Substitutions in a minibinder against Terminase

Terminase target sequence: MSQPSSPDYTPREYFRSYHARDKRWACIVAHRRAGKTVATVFDLLTCALGTKKANARYAYIAPYYSQAKAVAWDYLKRFSAPVAAKVIESELSVELFNGSRVRLFGADNPDALRGIYLDGVVLDEYGDQRPTVWGEIIRPLLTDRKGWATFIGTP

Starting binder sequence: NRLKAADLLVVLFLQFFFGDDSDSDDEKRFLKVFRDFIENGEDEKEFTLKGYRVRFTDTDDQLKIKPIN

Modelled complex:
């Protein structure tokens, strides 16, 4: 059986590396050549939908808020449309009908992360983020829920 | 509702993985296999659709479908 005839076939090397790193998904999508961003957003969404935890929380964090909005927000809205209960444009947040939420953040505004908890997080372009944002702000948010983290673009 | 969430997980996976290339018979077969997996109480199962191998996982915290090559 040949592979799907997707014009948005992302590099296999990237997807295999992403899949080999615990709790990651790879996707072959007819939809676009968006690469790791598409795979990451889809992975977060399927984790949020398939979780058995109540009120689970997931985050995608880019170095800048404007970058998260420009790169990931349209994909999150589009992919979540069949399962979204609420879309909050001003927060770049989607709540699914099972109570899970997926929200986009920028590492440039770490105060937005205070007072939340996370079941899973992706730090995109982590090499462009200050390490203290992970170590002092994000990592503690995962502790109470035993959440997972995925780092993308790290040497 | 676990079964509703499971059905939608399959729908999202097929739409994302195959897009317009999947047909209704493949979708029905995938749904049936995944529902049976959940109802049988298995922890893990591999299934092949259109040449793609996937792994179903049902742990205490997470229901998951992921490709394996």
């Amino acid at each position: 059986m040949s592979q799907p005839s997707s014009p948005d076939y992302t590099p296999r090397e990237y997807f295999r590396s992403y899949h080999a790193r615990d709790k990651r998904w790879a996707c072959i999508v007819a939809h676009r050549r968006a690469g790791k961003t598409v795979a990451t957003v889809f992975d977060l969404l399927t984790c949020a939908l398939g979780t058995k935890k109540a009120n689970a929380r997931y985050a995608y964090i880019a170095p800048y808020y404007s970058q998260a909005k420009a790169v990931a927000w349209d994909y999150l809205k589009r992919f979540s449309a069949p399962v979204a209960a609420k879309v909050i444009e001003s927060e770049l947040s989607v709540e699914l009908f099972n109570g899970s939420r997926v929200r986009l953040f920028g590492a440039d505004n770490p105060d937005a992360l205070r007072g939340i908890y996370l079941d899973g997080v992706v730090l995109d372009e982590y090499g462009d983020q200050r390490p203290t944002v992970w170590g002092e702000i994000i990592r503690p948010l995962l502790t109470d829920r035993k959440g997972w983290a995925t780092f993308i673009g790290t040497p | 509702n676990r079964l509703k969430a499971a059905d939608l997980l399959v729908v999202l996976f097929l739409q994302f993985f195959f897009g317009d290339d999947s047909d209704s018979d493949d979708e029905k077969r995938f749904l049936k296999v995944f529902r049976d997996f959940i109802e049988n109480g298995e922890d893990e199962k591999e299934f092949t659709l259109k040449g793609y191998r996937v792994r179903f996982t049902d742990t205490d915290d997470q229901l998951k479908i992921k490709p394996i090559n």

All structures here were modeled, and every effect on binding is a prediction, not a measurement.

1. K4R/F16Y/Q62R was applied to the starting binder, the first reference. Binder Lys4 grazed target Phe97, Phe16 rested against target Val38, Phe42 and Phe79, and Gln62 hydrogen-bonded to the target backbone at Cys47 and Gly50. The combination was expected to reduce affinity greatly. No reliable bound arrangement emerged, leaving no new contacts to explain the loss.

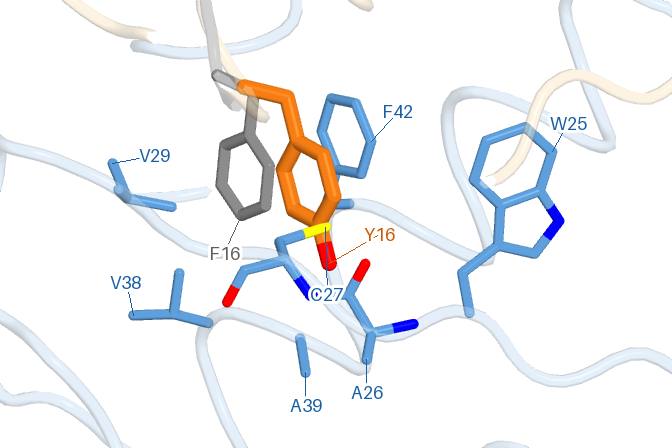
F16Y near target Val38, Ala39 and Phe42, with the old side chain in gray, the new one in orange and target residues in blue. In every panel, a dashed line is a polar contact in that particular model; the text goes by what most predictions agree on, which may be fewer bonds.

2. L8W/L9V/D21Q altered the binder's first helix and a loop. Leu8 had lain against target Val83 and Phe97, and Leu9 against target Thr46 and Leu49, while Asp21 had no stable partner. A large reduction in affinity was expected, and the binder could not be placed with confidence. Tryptophan may have crowded the interface, or the shorter valine may have left a gap.

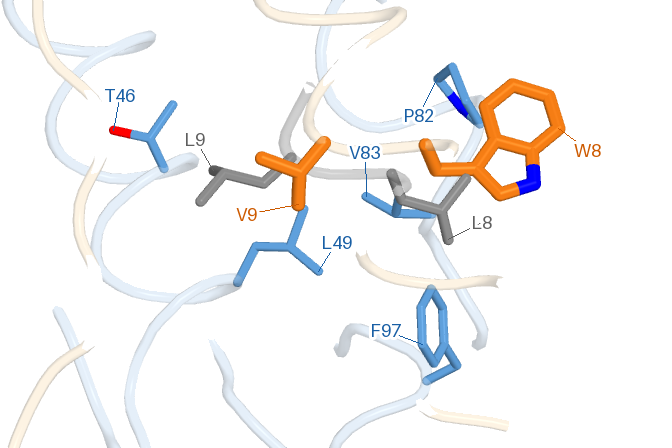
L8W/L9V beside target Thr46, Leu49, Val83 and Phe97.

3. F16Y/Q62R again changed the binder ring lying on target Phe42 and the glutamine bonded to the target backbone, this time leaving binder Lys4 alone. Affinity was expected to fall sharply, and the binding mode was uncertain. K4R was therefore not needed for a loss like that in trial 1.

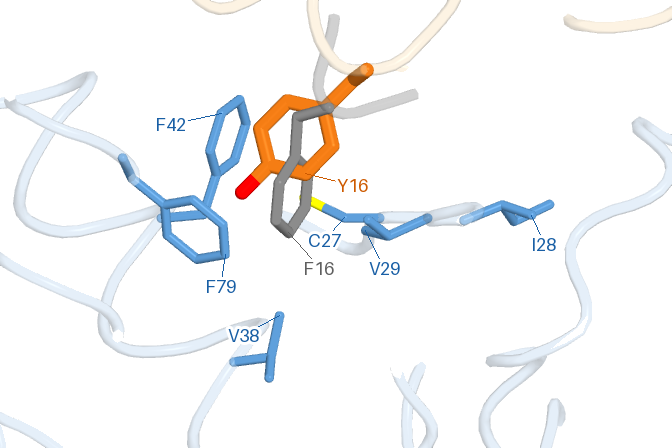
F16Y with target Val38, Phe42 and Phe79.

4. In A5V/F16Y/D61E, binder Ala5 had only brushed target Leu49 and Phe97, Phe16 had met target Val38, Phe42 and Phe79, and Asp61 had shared a backbone hydrogen bond with target Lys52. The variant was expected to enhance affinity and became the reference. In a shifted pose, Val5 packed against target Leu49 and Phe97, Tyr16 met target Val38, Ala39 and Phe42, and Glu61 kept the backbone bond. Valine plausibly filled hydrophobic space that alanine barely reached, although its effect was not isolated.

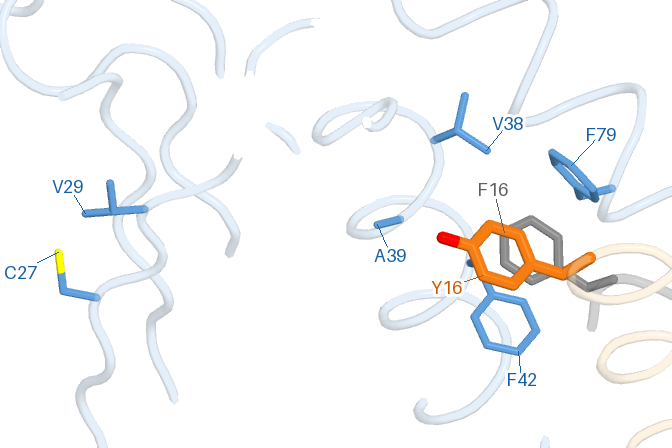
F16Y among target Val38, Ala39, Phe42 and Phe79.

5. L12G/F17M/T59I replaced binder Leu12, which touched target Thr46, Phe17, which leaned on target Phe42, and Thr59, whose backbone bonded to target Lys52. These substitutions were expected to reduce affinity severely. No dependable complex was obtained. Glycine removes a hydrophobic side chain and tends to loosen a helix, and losing the aromatic ring may have added to the cost.

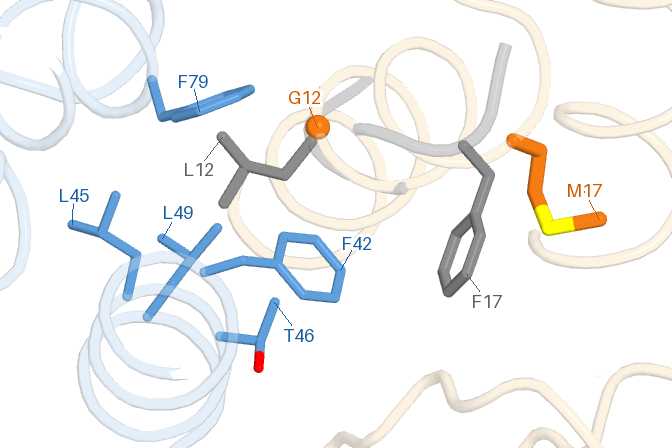
L12G/F17M near target Phe42, Leu45 and Thr46.

6. Before D58N/E61D/K64E, binder Asp58 formed a salt bridge with target Lys52, Glu61 bonded to that lysine's backbone, and Lys64 skimmed target Asp43 and Cys47. The expected result was a steep reduction in affinity, with no trustworthy pose. Neutral asparagine could not preserve the salt bridge, and Glu64 may have been repelled by target Asp43.

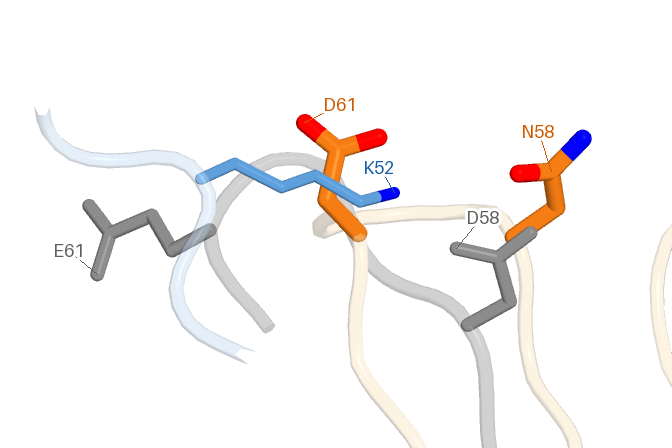
D58N/E61D beside target Lys52.

7. L8G/Q62R replaced binder Leu8, which lay on target Val83 and Phe97, and Gln62, which bonded to the target backbone at Cys47 and Gly50 and packed against target Gly50 and Thr51. The pair was expected to enhance affinity and was carried into the new reference. Arg62 formed a salt bridge with target Asp22, while Gly8 made little contact. Binder Leu9 reached target Gly50, Gln15 bonded to the backbone of target Phe79, and Lys66 met target Ala20, though Val5 left target Phe97. The charge pair may have helped, or removing leucine may have let the helix settle. Binder Tyr16 and Arg62, unfavorable as a pair in trial 3, now coexisted, suggesting that their effect depended on the surrounding sequence.

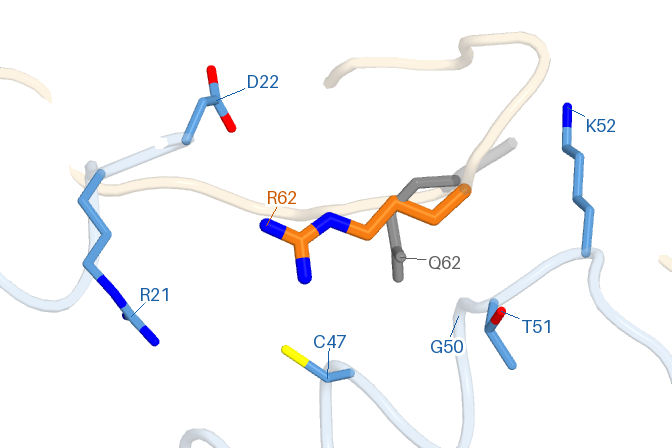
Q62R with target Asp22, Cys47, Gly50 and Thr51.

8. K4L/L9M/N69E involved binder Lys4, resting on target Phe97, Leu9, seated against target Thr46, Leu49 and Gly50, and Asn69, just within reach of target Arg16. Affinity was expected to be much reduced. Leu4 kept its partner, but Met9 lost target Gly50 and Glu69 had no lasting contact. The binder shifted, breaking the bond from Gln15 to target Phe79 and the salt bridge from Lys66 to target Asp22. Flexible methionine perhaps seated the helix less well than leucine.

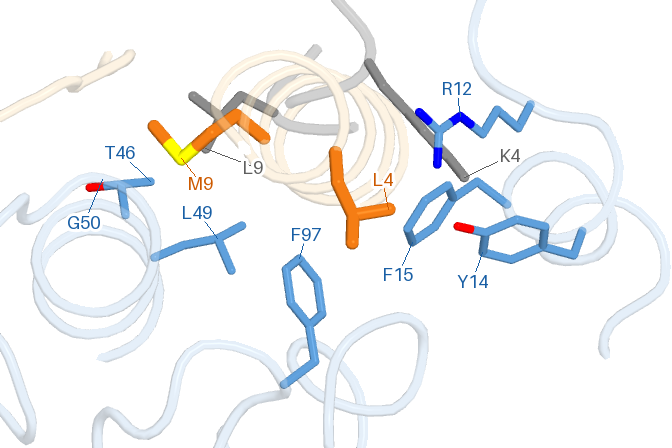
K4L/L9M near target Thr46, Leu49, Gly50 and Phe97.

9. Y16F/R62L changed binder Tyr16, which hydrogen-bonded to target His19 and also lay among target Arg12, Val38, Ala39 and Phe42, and Arg62, which paired with target Asp22. The trial was expected to reduce affinity greatly and gave no credible placement. Neither replacement could supply the original polar interaction, a likely cause, but their effects could not be separated.

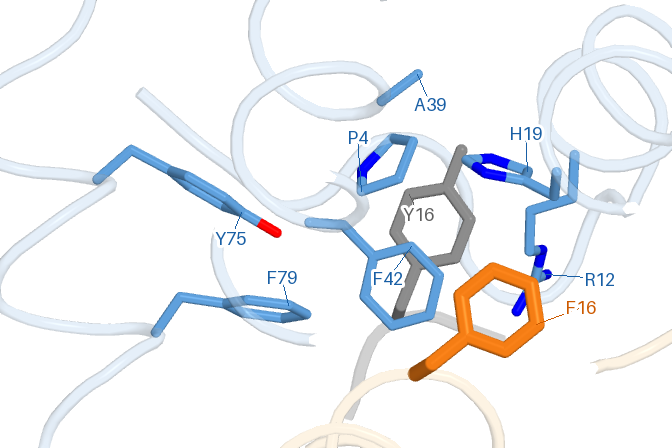
Y16F among target Arg12, His19, Ala39 and Phe42.

10. G8A/G19S added side chains at binder Gly8, which lightly touched target Leu49 and Val83, and Gly19, a loop residue without a steady partner. A reduction in affinity was expected. Ala8 packed against target Leu49 and Phe97, and Ser19 stayed free. The pose moved, giving binder Lys64 a salt bridge to target Asp43 but costing binder Leu9, Leu12 and Gln15 interactions with target Gly50, Thr46 and Phe79, respectively. In this background, even a methyl group at position 8 may have displaced the helix.

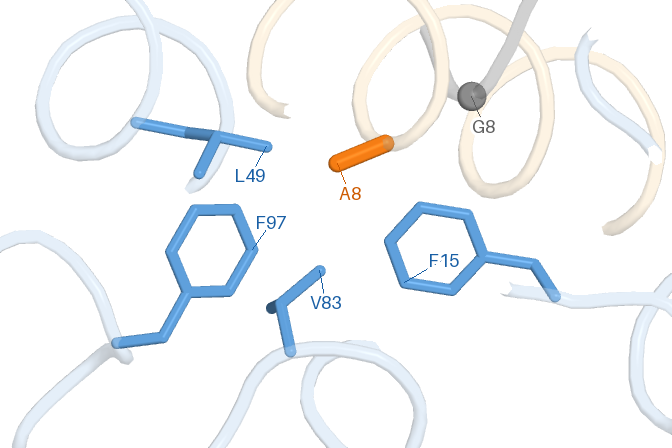
G8A beside target Leu49, Val83 and Phe97.

11. L12V/F17L/R62F replaced binder Leu12, which sat on target Leu45 and Thr46, Phe17, which contacted target Arg12, His19 and Phe42, and Arg62, the partner of target Asp22. Together they were expected to reduce affinity drastically. The binder adopted a different pose, with Val12 backbone-bonded to target Cys27, Leu17 unengaged, and Phe62 against target Val29, Ala30, His31 and Pro155. Smaller helix side chains and the missing charge probably left too little to hold the original arrangement.

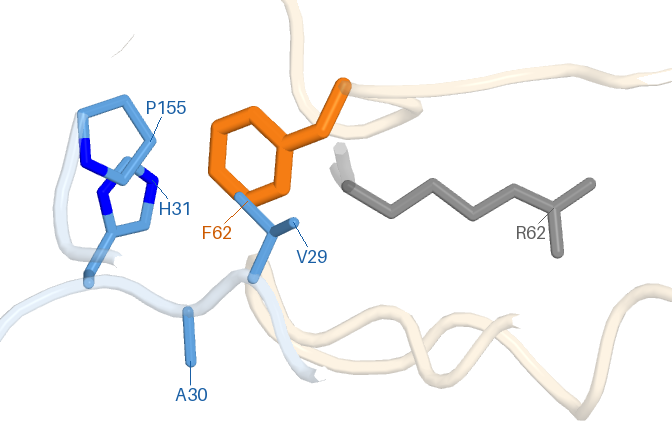
R62F with target Val29, Ala30, His31 and Pro155.

12. L9K/F13M changed binder Leu9, lodged against target Thr46, Leu49 and Gly50, and Phe13, in marginal contact with target Phe42. Much lower affinity was expected, and the position of the binder was unresolved. Putting a charged lysine on a largely nonpolar patch was a plausible cause, though Met13 may have contributed.

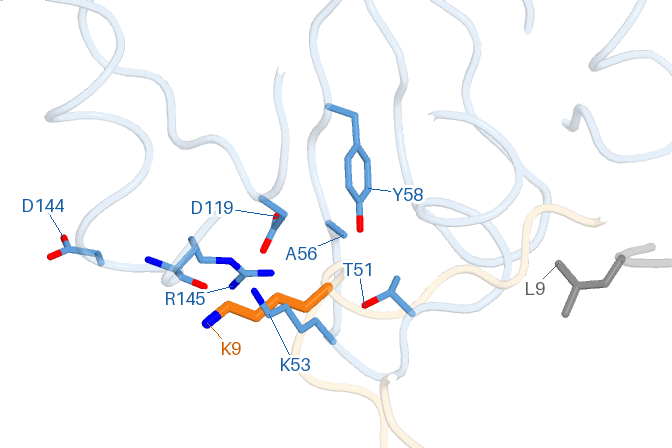
L9K shown with target Thr51, Lys53, Ala56 and Tyr58.

13. Ahead of F13Y/L63K/K66R, binder Phe13 grazed target Phe42, Leu63 shared a backbone bond with target Gly50, and Lys66 touched target Ala20 and paired with target Asp22. The set was expected to reduce affinity heavily, and no convincing pose remained. The earlier contacts did not readily explain this, since lysine could keep the backbone bond and arginine the charge.

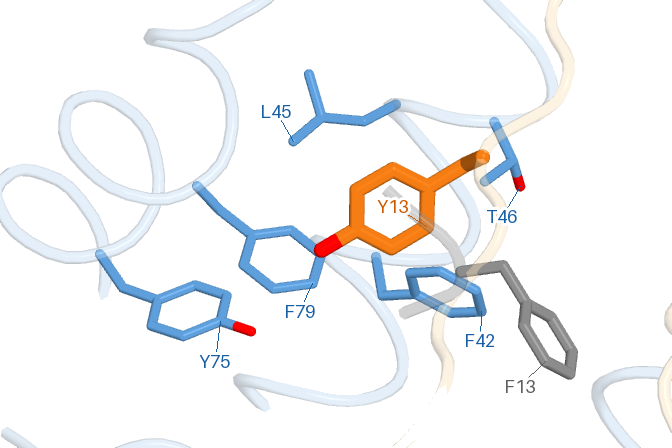
F13Y near target Phe42, Leu45 and Thr46.

14. Q15R/Y52R replaced binder Gln15, which lay against target Phe79 and bonded to its backbone, and Tyr52, which brushed target Arg12 and Arg16. Affinity was expected to stay about the same, so the reference was kept. Arg15 bonded instead to the backbone of target Arg78, Arg52 formed a salt bridge with target Glu13, and binder Arg62 gained contacts with target Thr46, Cys47 and Gly50. These gains may only have offset the loss at target Phe79.

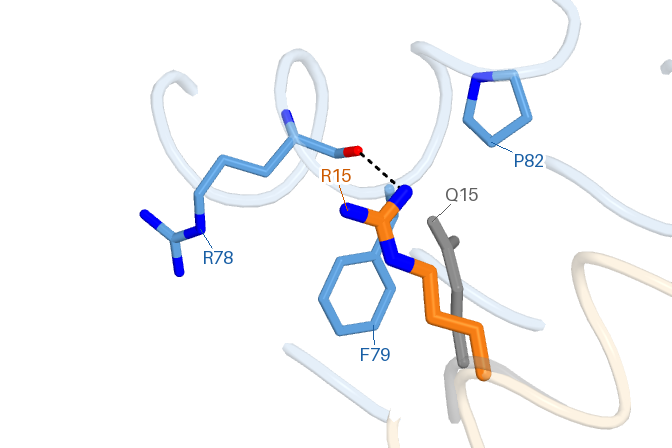
Q15R beside target Arg78, Phe79 and Pro82.

15. D20Y/P67W altered binder Asp20, an unengaged loop residue, and Pro67, which rested on target Arg16 and His19. No clear change in affinity was expected, and neither substitution was retained. Tyr20 found no partner, Trp67 lay against target Glu13 and Arg16, and binder Arg62 gained the same contacts as in trial 14. The larger ring apparently traded one patch of surface for another.

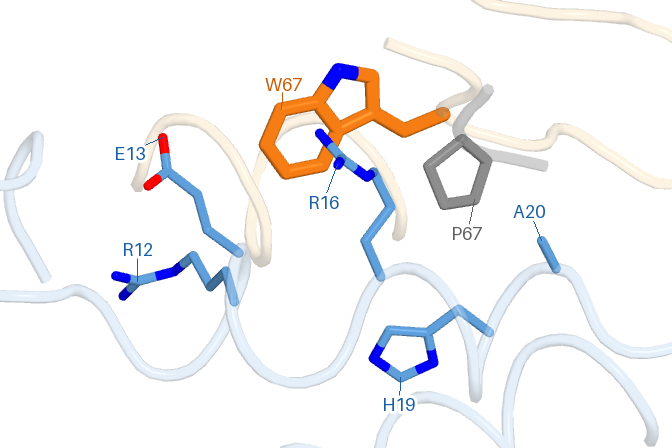
P67W with target Glu13, Arg16 and His19.

16. L12P/F13N/R62P changed binder Leu12, packed against target Leu45 and Thr46, Phe13, at the edge of target Phe42, and Arg62, paired with target Asp22. A major reduction in affinity was expected, with no reliable model of the complex. Proline lacks a backbone amide hydrogen and may have distorted both helix and strand, besides removing the original side chains.

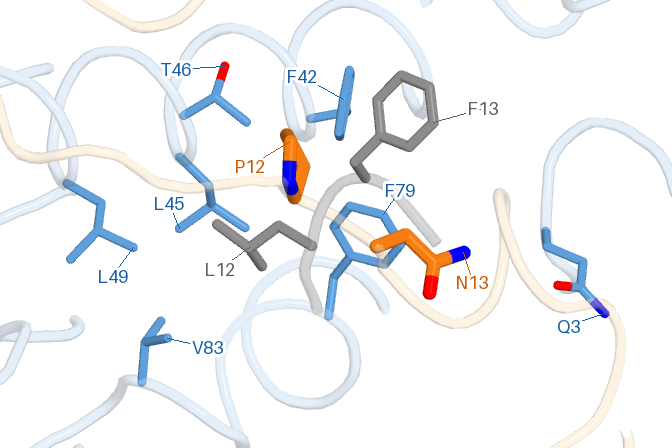
L12P/F13N near target Phe42, Leu45, Thr46 and Leu49.

17. In V5L/Q15K/G19W, binder Val5 had touched target Leu49, Gln15 had packed against and bonded to target Phe79, and Gly19 had been free. This variant was expected to reduce affinity sharply. Leu5 and Lys15 kept the packing, and Trp19 reached target His31, Arg78 and Phe79. However, the hydrogen bond from position 15 disappeared, the pose shifted and binder Phe17 left target Arg12. The added bulk may have pushed the helix out of its better seating.

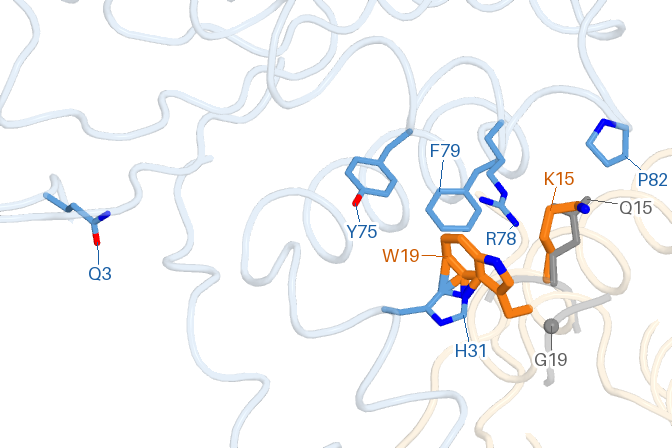
Q15K/G19W among target His31, Arg78 and Phe79.

18. S22A/K64R replaced binder Ser22, a loop residue with no consistent contact, and Lys64, which only skirted target His19, Arg21 and Asp43. Enhanced affinity was expected, and the variant became the reference. Arg64 bonded to the target backbone at His19 and Arg21 and formed a salt bridge with target Asp22. Binder Asp21 also paired with target Arg12, and Arg62 packed against target Cys47 and Gly50. Arginine's broad guanidinium group can engage several acceptors at once, which probably helped. Ala22 stayed unengaged, but an indirect effect on its loop could not be excluded.

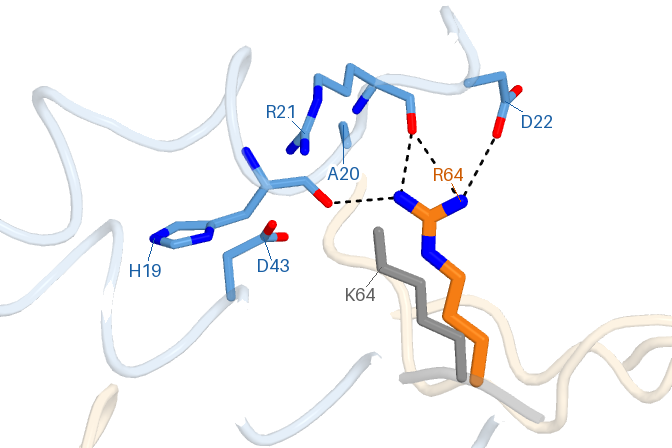
K64R with target His19, Arg21, Asp22 and Asp43.

19. K4R/F13L/L49F changed binder Lys4, lying on target Phe97, binder Phe13, scarcely touching target Phe42, and binder Leu49, which had no steady target contact. The substitutions were expected to reduce affinity. Arg4 kept its partner, Leu13 packed against target Phe42, and Phe49 remained unengaged. The pose shifted, and although binder Arg64 gained a salt bridge with target Asp43, Phe17 lost its hold on target Arg12 and His19. That loss may have outweighed the new contacts.

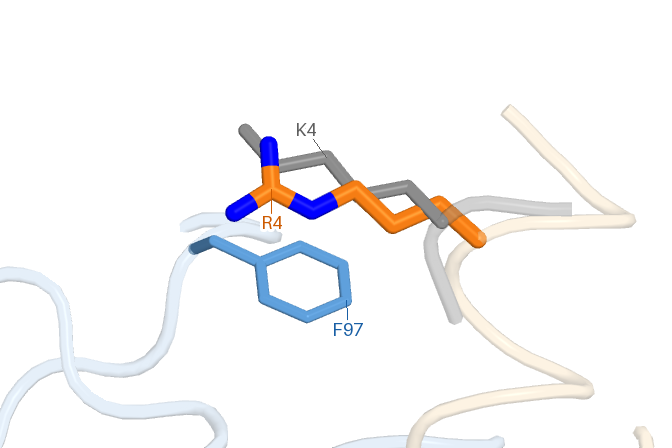
K4R beside target Phe97.

The best design came from trial 18 and carried A5V/L8G/F16Y/S22A/D61E/Q62R/K64R. It was expected to enhance affinity greatly over the starting binder, and its interface was modeled with confidence.

Final binder sequence: NRLKVADGLVVLFLQYFFGDDADSDDEKRFLKVFRDFIENGEDEKEFTLKGYRVRFTDTDERLRIKPIN

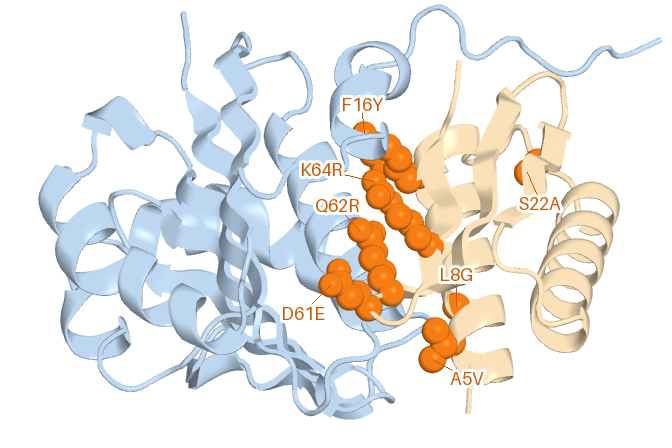
The final complex, with the target in pale blue, the binder in pale orange and side chains that differ from the start as orange spheres.

The predictions favored a mostly hydrophobic face on the binder's first helix: valine at position 5 against target Leu49, and leucines at 9 and 12 covering target Leu45, Thr46, Leu49, Gly50 and Val83. Glycine appeared to suit position 8. Farther along, the preferred design had Gln15 bonding to the backbone of target Phe79, and aromatic Tyr16 and Phe17 against target Arg12, His19 and Phe42, with the tyrosine hydrogen-bonded to the histidine.

On the binder's strands and loops, the predictions favored arginines at 62 and 64 and complementary charges: Arg64 and Lys66 for target Asp22, Asp58 for target Lys52, and Asp21 for target Arg12. Binder positions 59, 61 and 63 held target Lys52 and Gly50 through their backbones.

Predicted affinity fell in variants that shortened or charged the helix leucines, introduced proline, removed the charge pairs, or added bulk at binder positions 8 and 19. New contacts often failed to compensate when established ones were lost. Because every trial combined substitutions, these preferences for individual positions remained inferences.